The target is a 4a-hydroxytetrahydrobiopterin dehydratase from Chlorarachniophyceae, possibly a single domain of the full protein. Its site comprises a helix, the short loop that follows and an adjoining strand, with the C-terminal tail nearby. All structures and binding outcomes here are computed predictions, and none comes from an assay.

Target sequence: MDSLKEKKCAACEGLVDALPMEEIQKFVPRVPEWELYEEEKVPKIRRRYRVKNFVEGVKFFNDICEIAESENHHPDLHLEGYQHVTVCIYTHSVRGLTENDFILAAKIDGLQPKLSKYHKSKQAQQTTK

The starting design is a 63-residue minibinder that meets the site with its strands: QAYRKGNLVFVPYTGAVPFTDENGKPKERVASIFLVYRLEDPNDPSSLRIEGNERTRVYDRDQ

Every change is made in the binder, and each mutant is compared with the parent, the best design so far.

The first mutant changes isoleucine 33 to glycine and glutamate 51 to valine. Ile33 rests against the target's Val28 and Pro29, while Glu51 only grazes its Leu36. Where these changes are made, predicted affinity falls steeply. The binder has no reliable placement, and the starting design stays the parent. Losing a nonpolar side chain at the helix may be responsible, but the changes are not separated.

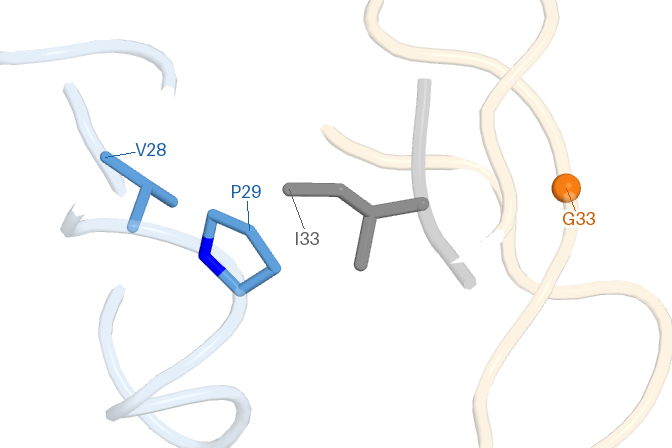
Isoleucine 33 to glycine, overlaid on the parent's pose near the target's Val28 and Pro29, with the old side chain gray, the new one orange and target residues blue. The close-ups each come from a single predicted structure, whose polar contacts are dashed; some don't hold up in repeat predictions, and the text doesn't count them.

Next comes leucine 35 to histidine, at a position that lies against Gln25 and Val28 of the target's helix. Put simply, this is predicted to make the binder stick far less tightly. No dependable pose emerges. A flat, polar ring is probably a poor substitute for a branched hydrocarbon against valine.

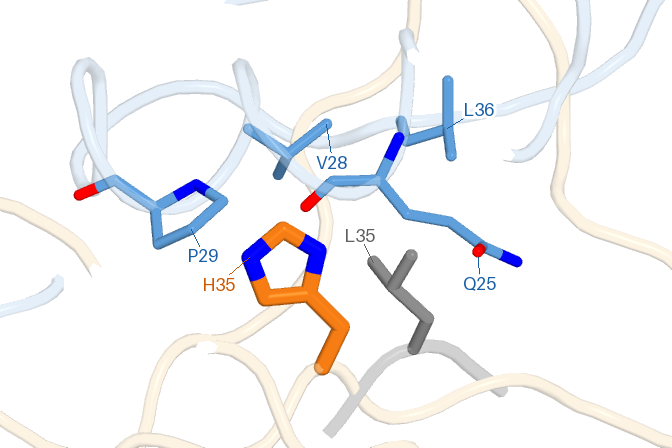
Leucine 35 to histidine, overlaid on the parent's pose, with the target's Gln25, Val28, Pro29 and Leu36.

Arginine 49 to lysine is paired with isoleucine 50 to arginine. Arg49 touches the target's Glu38, and Ile50 sits among its Met21, Leu36, Tyr37, Glu38 and Pro43. Carrying both changes, the binder is expected to attach much less firmly. Its position becomes uncertain. Lysine keeps the charge at 49, so the likelier cause is a new charge in the largely nonpolar surroundings of 50, though neither change is tested alone.

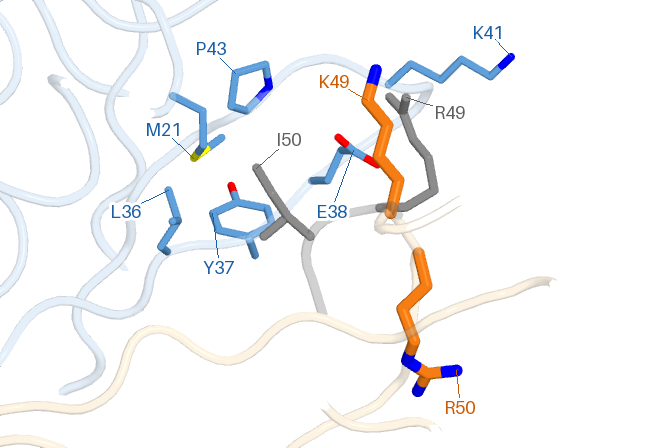
Isoleucine 50 to arginine and arginine 49 to lysine, overlaid on the parent's pose near the target's Met21, Leu36, Tyr37 and Glu38.

The following mutant has tyrosine 13 to phenylalanine and leucine 35 to glutamine. Both old residues touch the target's Gln25, Tyr13 with a hydrogen bond, and Leu35 also covers its Val28. With these changes, modelled affinity drops sharply. The complex has no trustworthy arrangement. A polar residue at 35 may suffice to explain this, as with histidine, but the missing hydroxyl could also contribute.

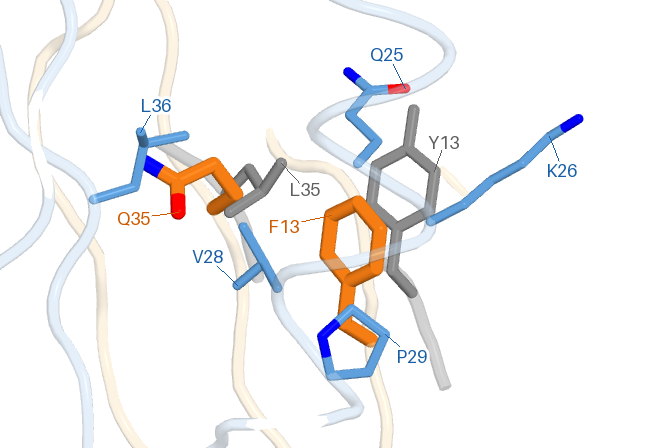
Tyrosine 13 to phenylalanine and leucine 35 to glutamine, with the target's Gln25, Val28 and Pro29.

Alanine 31 to proline comes with glutamate 51 to methionine. Ala31 contacts the target's Pro32, and Glu51 skims its Leu36. The pair is predicted to make the binder stick much less tightly. No clear binding mode remains. Proline lacks a backbone NH and often distorts strands, which is a plausible but unconfirmed cause.

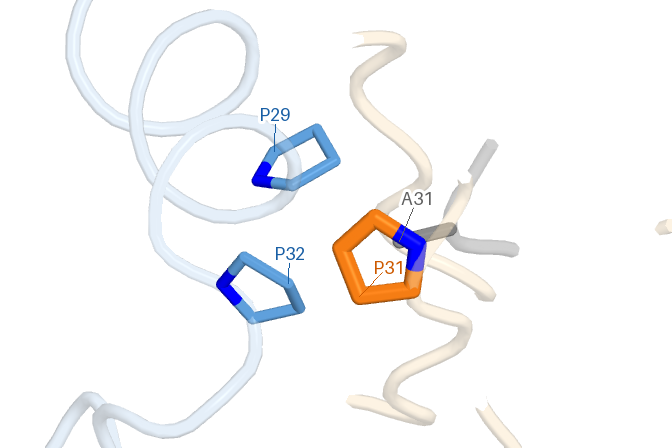
Alanine 31 to proline, overlaid on the parent's pose beside the target's Pro29 and Pro32.

Alanine 31 to tyrosine is combined with threonine 56 to serine. Ala31 meets the target's Pro32, while Thr56 just brushes its Gln126. Carrying these changes, the binder is expected to attach more firmly, and this mutant becomes the parent. Tyr31 keeps the target's Pro32 and reaches its Gln123, whereas Ser56 makes no lasting contact. Elsewhere the binder adds contacts with the target's Ser3, Val28 and Pro29 and gives up others, including those with Glu38 and Lys122. Aromatic rings stack well on proline, so tyrosine is the likelier contributor, although it is not isolated.

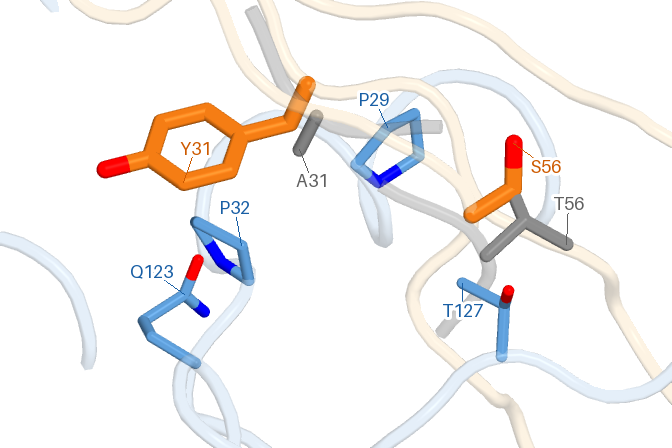
Alanine 31 to tyrosine and threonine 56 to serine, with the target's Pro29, Pro32, Gln123 and Thr127.

The next mutant combines phenylalanine 10 to glutamate, tyrosine 31 to asparagine, leucine 35 to lysine and arginine 55 to threonine. Phe10 has no regular target contact. Tyr31 touches the target's Pro32 and Gln123, Leu35 its Gln25, Val28 and Leu36, and Arg55 hydrogen-bonds to its Gln123 backbone. Where all four are changed, computed affinity plunges. The binder cannot be placed with confidence. Several nonpolar surfaces turn polar at once, so no single change can be blamed.

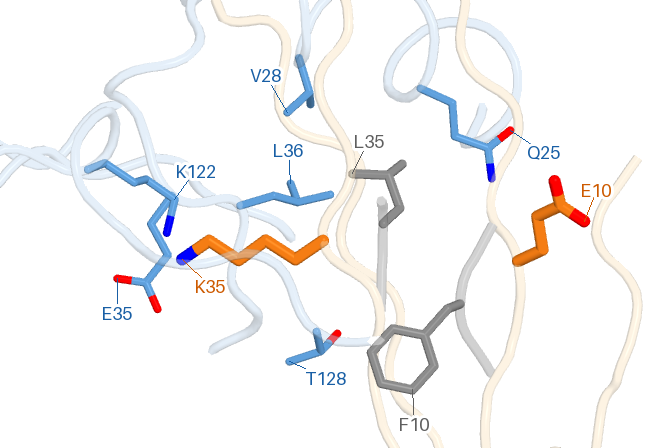
Leucine 35 to lysine and phenylalanine 10 to glutamate, overlaid on the parent's pose near the target's Gln25, Val28, Glu35 and Leu36.

Another mutant carries valine 9 to isoleucine, tyrosine 13 to glutamine, glutamate 51 to valine and glutamate 54 to lysine. Tyr13 hydrogen-bonds to the target's Gln25 and leans on its Pro29, Glu51 grazes its Leu36, and the other two make no persistent contact. Together, the changes are predicted to make the binder stick more tightly, and all pass into the new parent. The pose shifts. Gln13 only brushes the target's Pro29, Val51 lightly meets its strand, and Ile9 and Lys54 stay clear. The binder's Tyr31 gains a hydrogen bond to the target's Glu33 and its Ile50 reaches the target's Ile24, while its Ile33 leaves the target's Val28. Replacing two glutamates may suit this acidic stretch of the target, but the credit belongs to the set.

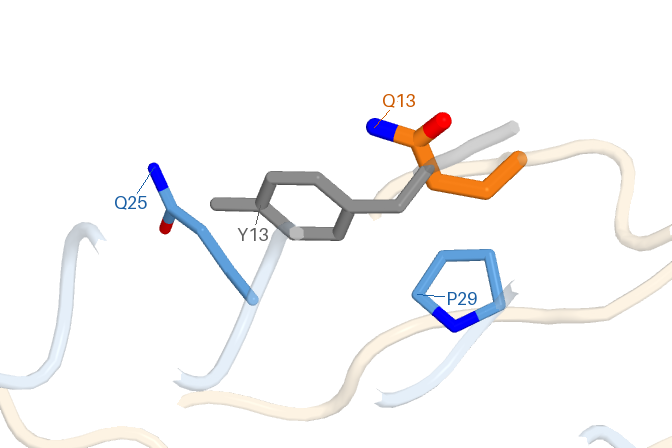
Tyrosine 13 to glutamine, with the target's Gln25 and Pro29.

Glycine 15 to serine is tried alone. Gly15 makes only glancing contact with the target's Pro29 and Pro32. Carrying serine, the binder is expected to attach more firmly, and this mutant takes over as the parent. Ser15 nestles against both prolines and hydrogen-bonds to the backbone of the target's Pro29. A small hydroxyl side chain seems to fill the gap while supplying a donor for an exposed carbonyl.

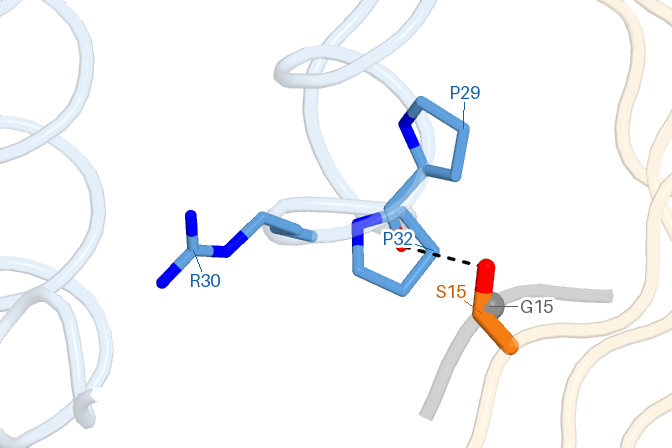
Glycine 15 to serine, with the target's Pro29, Arg30 and Pro32.

Isoleucine 33 to glycine now returns on its own. In this parent, Ile33 touches only the target's Pro29. Where this change is made, predicted affinity is about the same, and the parent is kept. Gly33 has no stable contact. The mutant contains both changes of the very first one, so their effect depends on context. Perhaps the shifted pose and Ser15's hold on the target's Pro29 make isoleucine dispensable.

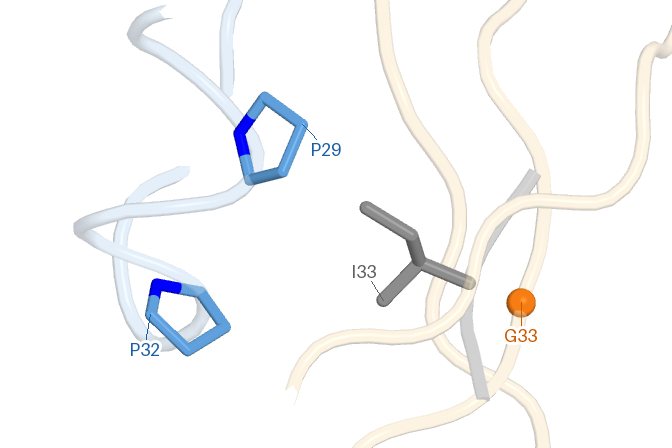
Isoleucine 33 to glycine, with the target's Pro29 and Pro32.

Leucine 35 to arginine is joined by aspartate 60 to glutamine. Leu35 still lies on the target's Gln25 and Val28, and Asp60 skims its tail from Gln126 to Thr128. Put simply, the prediction is a binder that sticks far less tightly. It finds no convincing pose. The change at 60 is not excluded, but histidine, glutamine, lysine and arginine at 35 all accompany large predicted losses, suggesting a need for nonpolar packing there.

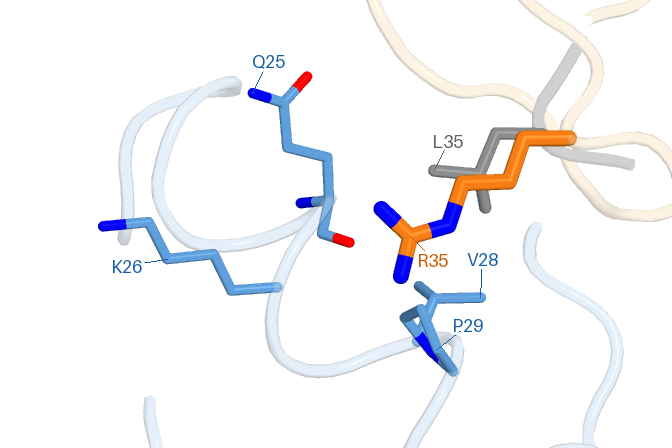
Leucine 35 to arginine, overlaid on the parent's pose near the target's Gln25, Lys26, Val28 and Pro29.

Lysine 27 to arginine is tried with isoleucine 33 to glycine. Lys27 has no consistent target contact, and Ile33 rests on the target's Pro29. Carrying both, the binder is expected to attach with roughly equal firmness, so the parent stands. Neither new residue engages the target. Swapping one positive side chain for another away from the interface appears to add nothing to the glycine change.

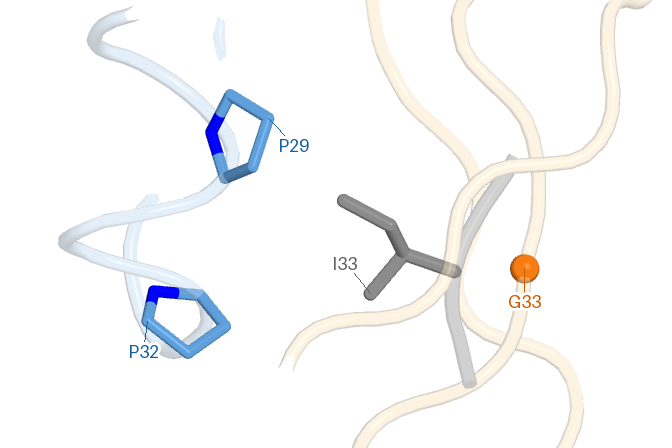
Isoleucine 33 to glycine, shown beside the target's Pro29 and Pro32.

The next pair is arginine 29 to valine and valine 51 to lysine. Arg29 makes no steady contact, while Val51 brushes the target's Leu36 and Tyr37. With this pair, modelled affinity falls a long way. The pose is no longer well defined. Such light contacts do not explain the loss, and an effect on the binder's own strands is only a possibility.

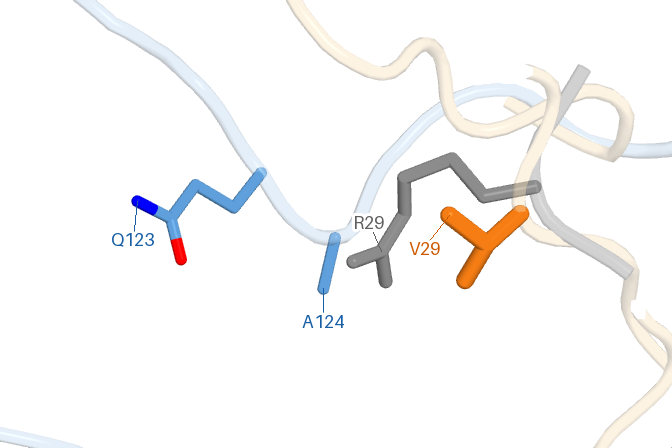
Arginine 29 to valine, overlaid on the parent's pose near the target's Gln123 and Ala124.

One strand then receives isoleucine 50 to leucine, valine 51 to tryptophan, asparagine 53 to glutamate and arginine 55 to serine. Ile50 fits against the target's Met21, Ile24, Gln25 and Leu36, and Val51 grazes its strand. Asn53 hydrogen-bonds to the backbone of the target's Trp34 and Leu36, and Arg55 forms a salt bridge with its Glu33. These changes are predicted to make the binder stick much less tightly. No credible pose is found. Serine cannot form the salt bridge, and glutamate loses asparagine's amide donor while bringing negative charge near the target's Glu35. Any of the four may contribute.

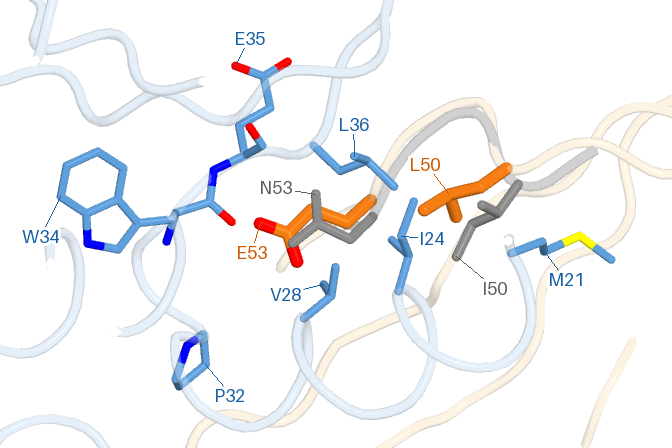
Asparagine 53 to glutamate and isoleucine 50 to leucine, overlaid on the parent's pose near the target's Met21, Ile24, Trp34, Glu35 and Leu36.

Arginine 29 to leucine is made alone, at a residue with no regular target contact. Carrying it, the binder is expected to attach less firmly, and the parent is retained. Leu29 also stays off the target, while the binder's Pro18 and Leu35 pick up the target's Met1 and Pro29, respectively. These contacts do not account for the decline. With both valine and leucine here, the loss of an exposed charge may act indirectly.

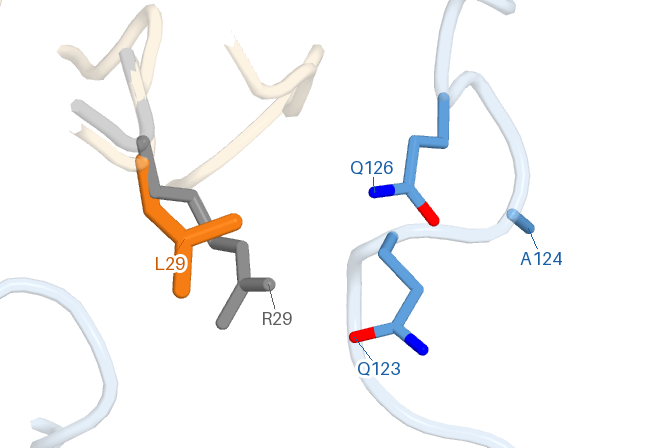
Arginine 29 to leucine, with the target's Gln123, Ala124 and Gln126.

Glutamine 13 to methionine is paired with serine 15 to arginine. Gln13 now rests on the target's Pro29, and Ser15 bonds to that proline's backbone and touches the target's Pro32. Where these changes are made, predicted affinity drops greatly. Both new residues still touch the target's Pro29, and Arg15 forms a salt bridge with its Asp2, but the backbone hydrogen bond and the contact from position 15 to its Pro32 are gone. An exposed salt bridge probably cannot replace serine's close fit, though methionine may share the blame.

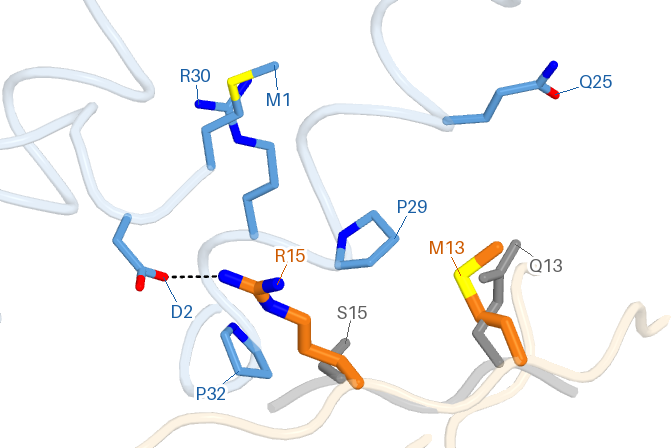
Serine 15 to arginine and glutamine 13 to methionine, with the target's Asp2, Pro29 and Pro32.

The best design overall is the glycine 15 to serine mutant, which also inherits Ile9, Gln13, Tyr31, Val51, Lys54 and Ser56. It is predicted to bind far better than the starting design, with a confidently modelled interface.

Final sequence: QAYRKGNLIFVPQTSAVPFTDENGKPKERVYSIFLVYRLEDPNDPSSLRIVGNKRSRVYDRDQ

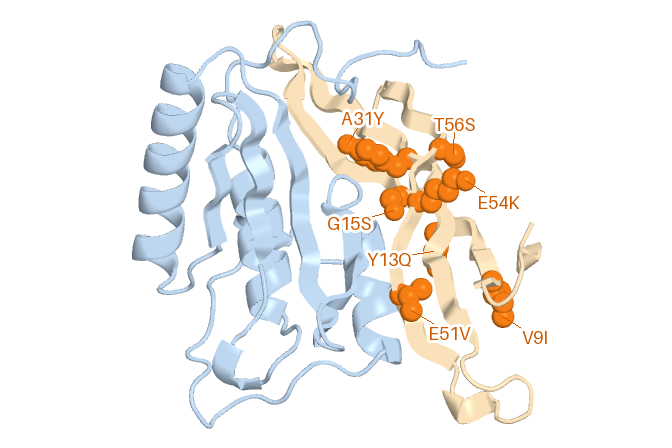
The final complex, with the target pale blue, the binder pale orange and side chains that differ from the start as orange spheres.

For this target, the predictions favor nonpolar side chains against the helix: binder Leu35 on the target's Gln25 and Val28, and binder Ile50 among its Met21, Ile24 and Leu36. At the target's Pro29 and Pro32, they favor a small hydrogen-bond donor at binder position 15, accompanied by a tyrosine at 31 that also reaches the target's Glu33. The favored design keeps Asn53 bonded to the target's strand backbone, Arg55 paired with its Glu33 and Tyr37 bonded to its Gln25, although none of these is tested alone. Binder position 33 tolerates glycine only in the later parent, and arginine is preferred at 29 despite its lack of contact. The predictions argue most consistently against polar or charged residues at binder position 35 and, on the evidence of combined changes only, against arginine at 15 or 50, proline at 31 and glutamate at 53.